# Designing a nanobody against an Opisthorchiidae peptidase A1 domain-containing protein

The surface this nanobody covers is a patch of short helices, strands and loops, where leucines, a proline and a phenylalanine lie beside acidic side chains. It belongs to our target, a peptidase A1 domain-containing protein from Opisthorchiidae. Every structure here is modelled, so every effect on binding is a prediction rather than a measurement.

Target sequence: MFKTYATVGISIICRISYGDKVLCHPCRVIVDTGSPNSFGPRKSLQKVLAKDGLEDIGHGVLYALPENLLRVQPIKITMRSNTFTLSGDELVREWNEKFIFAIIIDLDAETKDWIFGVSLLRFFHTIFDQQNSQVGVARNV

Starting nanobody: EVQLVESGGGVVQPGGSLRLSCVASRINFSTHISAWYRQTPGNQRDWLATIVKDGTTYYADSVKGRFTVSRDNAKNTVYLQMNSLRPEDTALYYCRDFRDYYWGQGTLVTVSS

Computed backbone of the complex, before any changes:
Amino acid sequence: MFKTYATVGISIICRISYGDKVLCHPCRVIVDTGSPNSFGPRKSLQKVLAKDGLEDIGHGVLYALPENLLRVQPIKITMRSNTFTLSGDELVREWNEKFIFAIIIDLDAETKDWIFGVSLLRFFHTIFDQQNSQVGVARNV
Amino acid sequence: EVQLVESGGGVVQPGGSLRLSCVASRINFSTHISAWYRQTPGNQRDWLATIVKDGTTYYADSVKGRFTVSRDNAKNTVYLQMNSLRPEDTALYYCRDFRDYYWGQGTLVTVSS
């Protein structure tokens, strides 16, 4: 039997905030170009997103209705001295009159790592420096 | 930072119409999601309408059929056309966008005889 394994990404250590709230410092983010989805820790995300009107459609997939859409705050990711911002409109995609949030809440309540998949990585250039075991990240225009 | 300026408010009789405008600097409304809200003293802001990037619109039940949100990309302006106005529409009206902006000053609409 043959199995295909997704590429294991290189991790980044950073600070992540949602609006004015620091979610983690330090955070470990796994950059995974083989994952279509992105995931975040339940303890970091569940209460702050629910307060802004995001609801769980099932299995940690969150959505906003149009009346709550502009309550969605930006996510800021700080690496060293650089801060990258994902605006609320970059964090949602319209599906069937709902606006699906780009980060799925991990079902394992003990998970602390973030996985950035294609749902977020599409807004960045990512450069894998294999020689130095590093990942370079820059914002797409 | 982004600044949104609301205008077009005023005093109008019940049944009348007004058109509100929202003009922004440093952002292009054609690539953004915008919304209108209103607030009476002592109350939270109420959502009224949303216009998304492709021009699709959504409305609160209280204004559906009477209010229309639209966007003029050439003028970089979002509008709220308000028809069949009622006294309960009296409020301070705000526009908003996703780009980390704060609430503007708003524009006052008064509906009274």
């Amino acid at each position: 039997m043959f199995k295909t394994y997704a590429t294991v990404g290189i991790s980044i250590i950073c600070r992540i905030s949602y609006g004015d709230k620091v979610l983690c410092h330090p955070c470990r983010v796994i950059v995974d170009t083989g994952s279509p989805n992105s995931f975040g820790p339940r303890k970091s995300l569940q209460k702050v997103l629910a307060k802004d009107g995001l609801e769980d459609i099932g299995h940690g997939v969150l959505y906003a209705l149009p009346e709550n859409l502009l309550r969605v705050q930006p996510i800021k990711i700080t690496m060293r001295s650089n801060t990258f911002t994902l605006s609320g409109d970059e964090l949602v995609r319209e599906w069937n009159e709902k606006f699906i949030f780009a980060i799925i809440i991990d079902l394992d309540a003990e998970t602390k790592d973030w996985i950035f998949g294609v749902s977020l990585l599409r807004f960045f250039h990512t450069i894998f420096d294999q020689q130095n075991s590093q990942v370079g990240v820059a914002r797409n225009v | 930072e982004v600044q949104l300026v609301e205008s077009g408010g005023g005093v109008v009789q019940p049944g009348g119409s007004l058109r509100l405008s929202c003009v922004a600097s440093r952002i292009n409304f054609s690539t953004h999601i915008s919304a209108w809200y209103r607030q009476t003293p002592g109350n939270q802001r109420d959502w009224l309408a949303t216009i998304v990037k492709d021009g699709t619109t959504y409305y609160a039940d209280s204004v559906k059929g009477r209010f229309t949100v639209s966007r003029d990309n050439a003028k970089n302006t979002v509008y709220l056309q308000m028809n069949s106005l009622r006294p309960e529409d009296t409020a301070l009206y705000y526009c908003r966008d996703f780009r980390d902006y704060y609430w503007g000053q708003g524009t006052l609409v008064t509906v009274s005889s």

Numbering runs sequentially along each chain, without an antibody scheme. Initially, the binder's first and third binding loops, CDR1 and CDR3, meet target L69, L70 and D89, while CDR2 reaches target P66, E94 and F99. Each trial changes the parent sequence, meaning the best binder so far.

1. Does A35F make a better binder than the parent sequence? Yes, it is predicted to be better. In CDR1, alanine touches only target L70, whereas phenylalanine reaches both L69 and L70. Binder Y37 also settles against that L70, and binder Y58 against target E94. The ring probably fills hydrophobic space beside the leucines. A35F is carried forward.

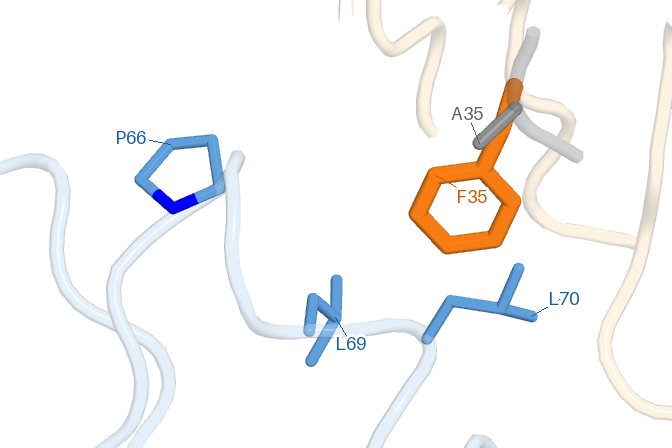
A35F beside target P66, L69 and L70, with the old side chain gray, the new one orange and target residues blue. Here and below, any dashes link polar atoms that lie close in one sampled model; some don't hold up in repeat predictions, and the text doesn't count them.

2. Is binding worse or better with K53R+F98S? Worse, in the prediction. The CDR2 arginine gains a salt bridge and a backbone hydrogen bond to target D89. The CDR3 serine also bonds to D89, but gives up the ring's contacts with target L69, L70 and G88. That lost packing plausibly outweighs the polar gains.

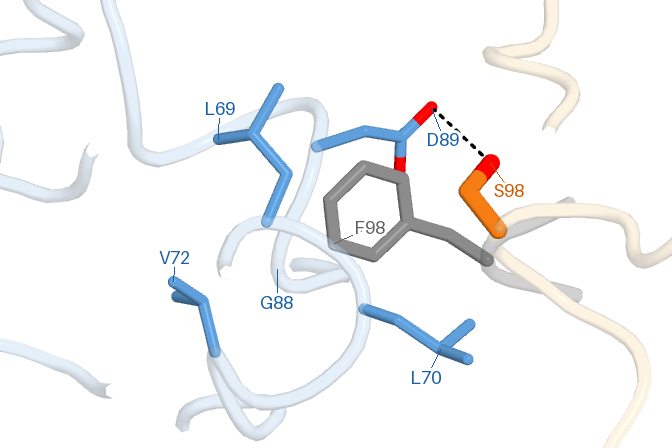
F98S beside target L69, L70, V72, G88 and D89.

3. Can we say that V52Y outperforms the parent sequence? No, it is predicted to underperform. This CDR2 tyrosine keeps valine's contact with target F99 and adds packing and a backbone hydrogen bond at target E94. However, binder Y58 stops resting against E94, so the added bulk may disturb its neighbour.

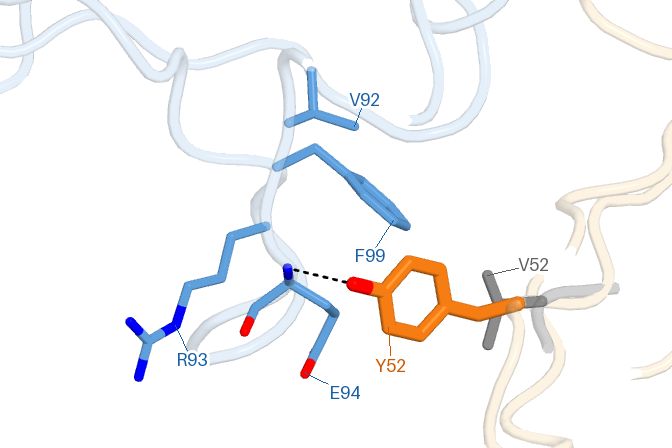
V52Y beside target V92, R93, E94 and F99.

4. Would you keep F29L+F35A or drop it? Drop it, as predicted binding suffers. Neither residue at CDR1 position 29 steadily touches the target. Restoring alanine at 35 surrenders target L69, and binder R96 loses target L70. Undoing the first trial's gain is the likely cause.

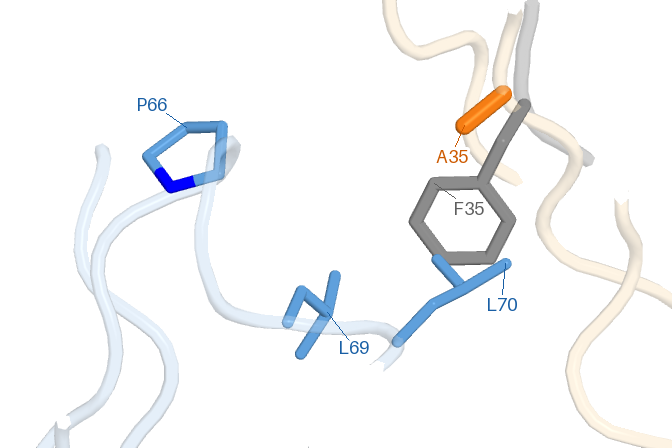
F35A beside target P66, L69 and L70.

5. Is I33Y+F35W+R99K a tighter or a looser binder? Far looser, by prediction. In the parent sequence, I33 and F35 cover the target leucines, while R99 in CDR3 hydrogen-bonds to target S87 and pairs with D89. The variant cannot be placed reliably, so crowding by the larger CDR1 rings is only a guess.

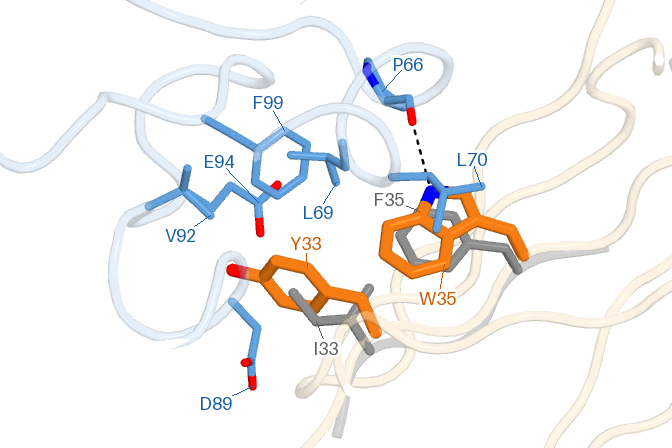
I33Y+F35W with target P66, L69, L70, D89, V92, E94 and F99.

6. Does T50N hold the target as well as before? Yes, about as well in the model. Threonine and asparagine at this CDR2 position both hydrogen-bond to the backbone of target P66, apparently doing the same job. The parent sequence keeps threonine.

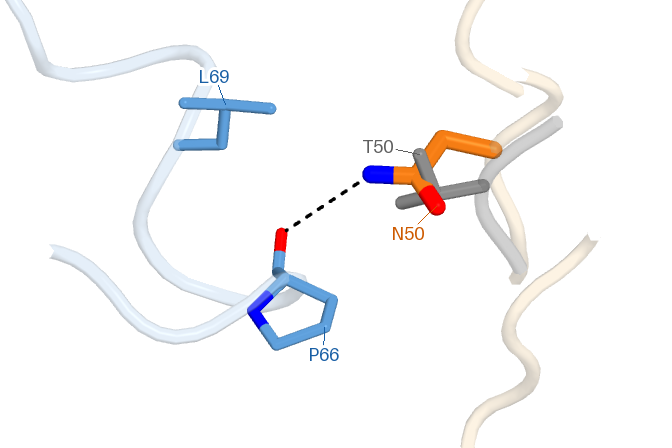
T50N beside target P66 and L69.

7. Would you judge V52Y+T56N+F98R the better binder? It is predicted to be a far poorer one. Beforehand, V52 touches target F99, T56 grazes target E94, and F98 lies against the target leucines. No dependable pose emerges afterwards. The tyrosine has already fared poorly alone, and a charge beside the leucines may add to the cost.

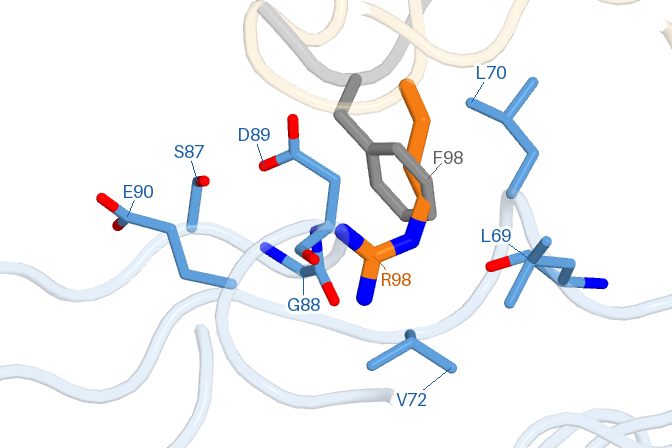
F98R, with the variant laid onto the earlier design's pose, beside target L69, L70, V72, S87, G88, D89 and E90.

8. Does binding get worse or better with Y58T+R99K? The computed binding is much worse. Binder Y58 ordinarily spans target P66, E94, E97 and F99 and hydrogen-bonds to E94. Threonine is probably too short for that, and lysine may not reproduce arginine's bonds to target S87 and D89. Without a trustworthy pose or single changes, we cannot divide the blame.

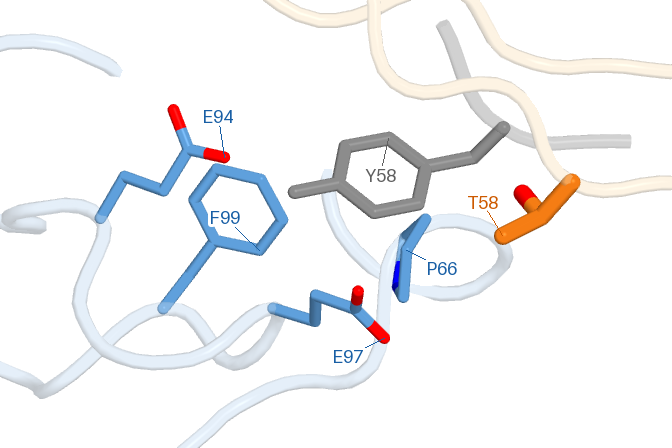
Y58T with target P66, E94, E97 and F99.

9. Is it fair to say that V52A+T56R outperforms the parent sequence? Yes, it is predicted to. Within CDR2, alanine still touches target F99, while arginine turns a glancing contact with target E94 into packing and a salt bridge. Binder I33 also gains contacts with target D89 and F99. Charge pairing and reduced bulk may both help, and both changes are carried forward.

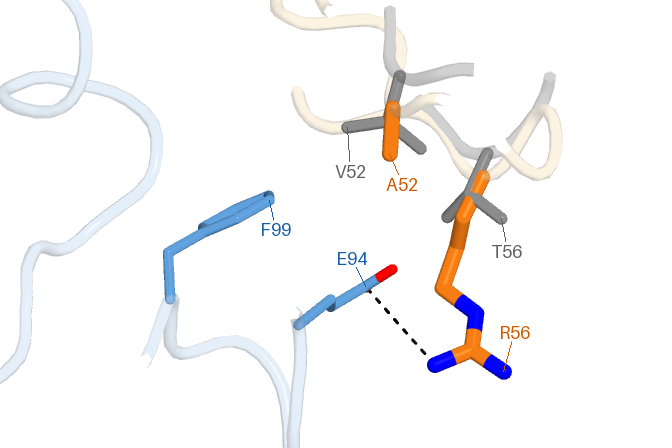
V52A+T56R beside target E94 and F99.

10. Should we keep or drop F35V+K53H+R96F? Drop it, since modelled binding weakens. Histidine adds hydrogen bonds to target D89 and E94, and phenylalanine in CDR3 touches target L70 as arginine does. But valine loses steady contact with both target leucines, and binder T50 loses its bond to target P66. Again, new polar contacts seem unable to repay lost packing.

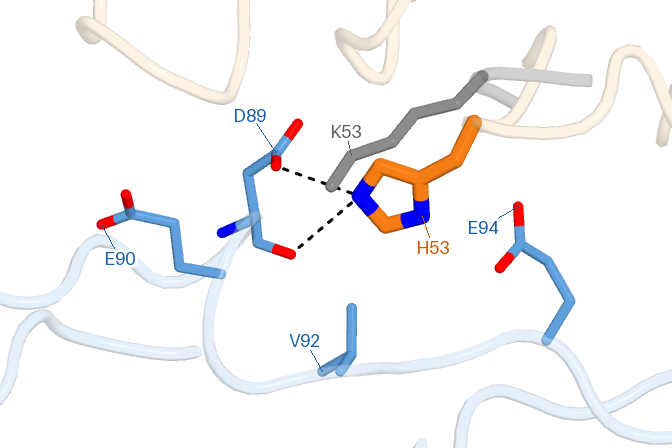
K53H beside target D89, E90, V92 and E94.

11. Relative to the parent sequence, is K53R+D54S+F98H tighter or looser? Tighter, the prediction says. Arginine adds a salt bridge to target D89. Serine in CDR2 replaces a negative charge near target E94 with a hydrogen bond. Histidine preserves phenylalanine's packing while bonding to the backbones of target L69 and D89. Any of these may contribute, and all three changes are carried forward.

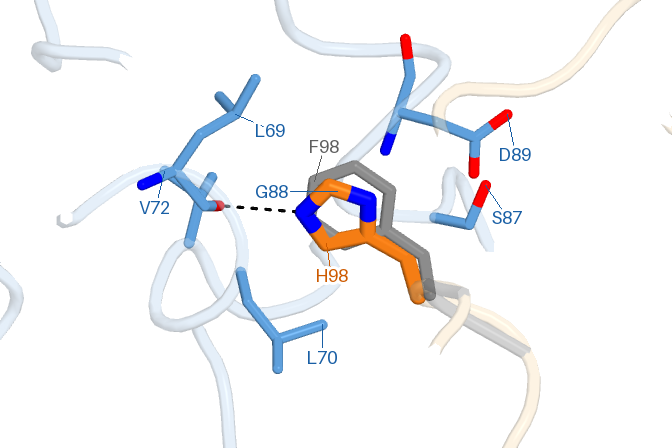
F98H beside target L69, L70, V72, S87, G88 and D89.

12. With H32S, does the binder still hold on as well? Yes, its expected grip is about the same. Either side chain at this CDR1 position merely brushes target D89, which probably explains the indifference. The parent sequence stays as it is.

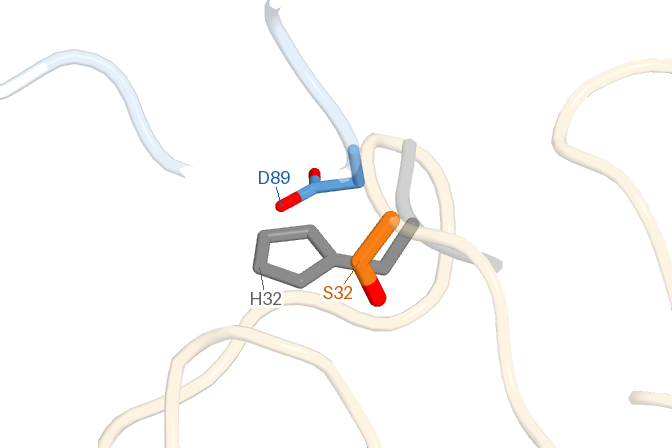
H32S beside target D89.

13. Is the F35K+R99N version an improvement? No, it is predicted to bind far more poorly. Lysine still touches the target leucines and pairs with target D89, but binder R53 loses its own salt bridge there. Asparagine only grazes target S87, forfeiting arginine's hydrogen bond and its salt bridges to target D89 and E90. Both the lost pairs and a charge against leucines could hurt.

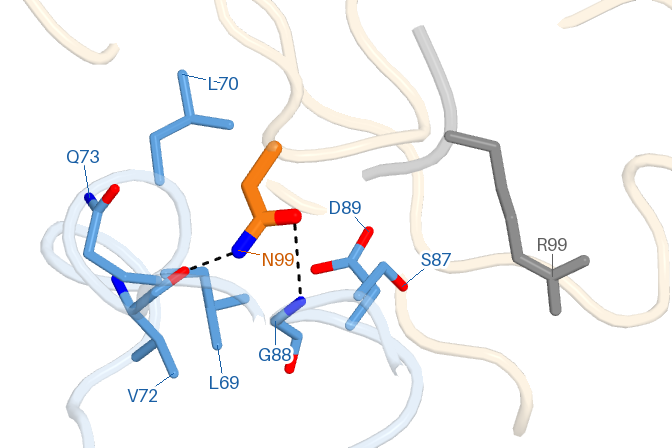
R99N, with the old binder laid onto the new pose, beside target L69, L70, V72, Q73, S87, G88 and D89.

14. Is binding worse or better with F29L alone? Neither, as predicted binding is essentially unchanged. Neither side chain makes lasting contact with the target, which supports blaming F35A in trial 4. The parent sequence keeps phenylalanine.

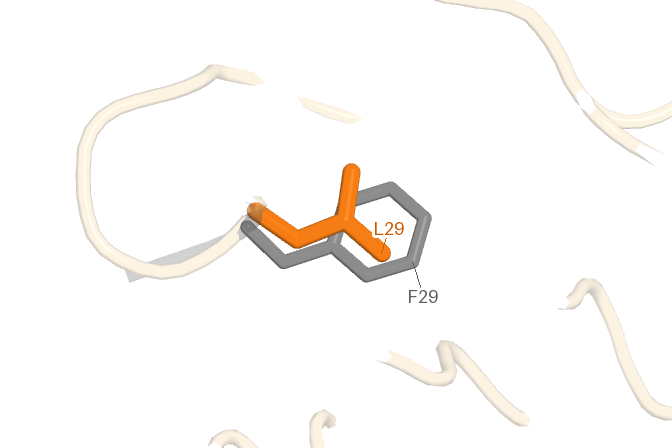
F29L, with no target residue close enough to be drawn.

15. Does R53K+Y58F+R96D outperform the parent sequence? No, it falls far short in the prediction. Lysine loses arginine's bonds to target D89. Phenylalanine keeps tyrosine's packing but lacks the hydroxyl that bonds to target E94. Aspartate lets go of target L70 and brings negative charge toward an acidic surface. All three losses may matter, but none is tested alone.

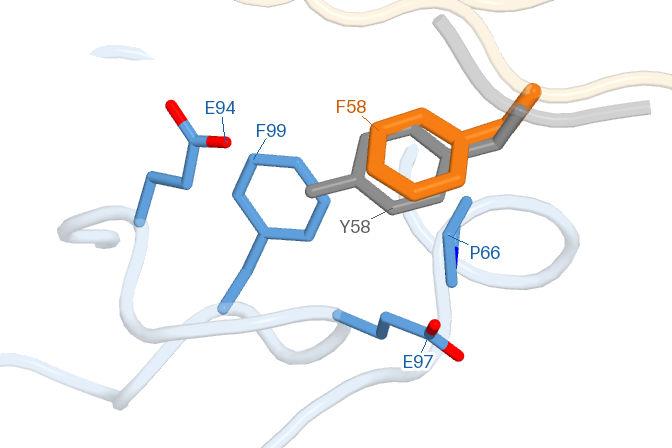
Y58F beside target P66, E94, E97 and F99.

The best design overall comes from trial 11. It carries A35F+V52A+K53R+D54S+T56R+F98H and is predicted to bind far better than the starting nanobody, with a confidently modelled interface.

Final nanobody: EVQLVESGGGVVQPGGSLRLSCVASRINFSTHISFWYRQTPGNQRDWLATIARSGRTYYADSVKGRFTVSRDNAKNTVYLQMNSLRPEDTALYYCRDHRDYYWGQGTLVTVSS

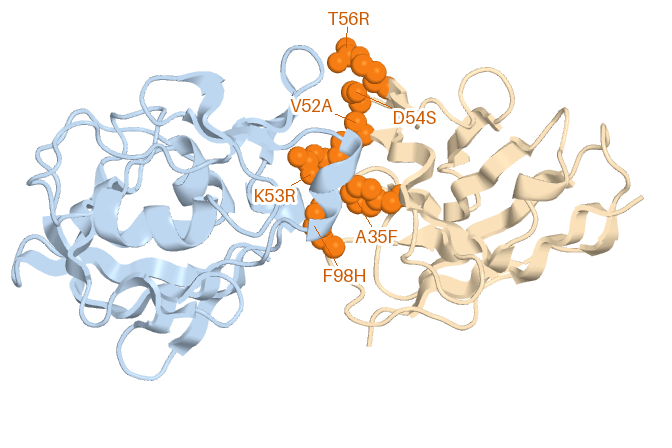
The whole final complex, with the target pale blue, the binder pale orange and side chains that differ from the start as orange spheres.

So what does this target want from a binder? Over target L69 and L70, the predictions favor hydrophobic cover from binder I33 and F35, along with a ring at 98, where histidine also bonds to the target backbone. Around target P66 and F99, they favor binder Y58, a small residue at 52 and a hydrogen-bonding one at 50. Facing target D89, E90 and E94, they favor binder arginines at 53, 56 and 99 and a neutral, polar residue at 54. Of the gains, only F35 is isolated, so the others rest on grouped changes.

The predictions argue against shrinking or charging binder position 35, placing tyrosine at 52, removing the rings at 58 or 98, and bringing acidic side chains toward this acidic patch. Above all, they favor adding polar contacts while keeping the existing packing intact.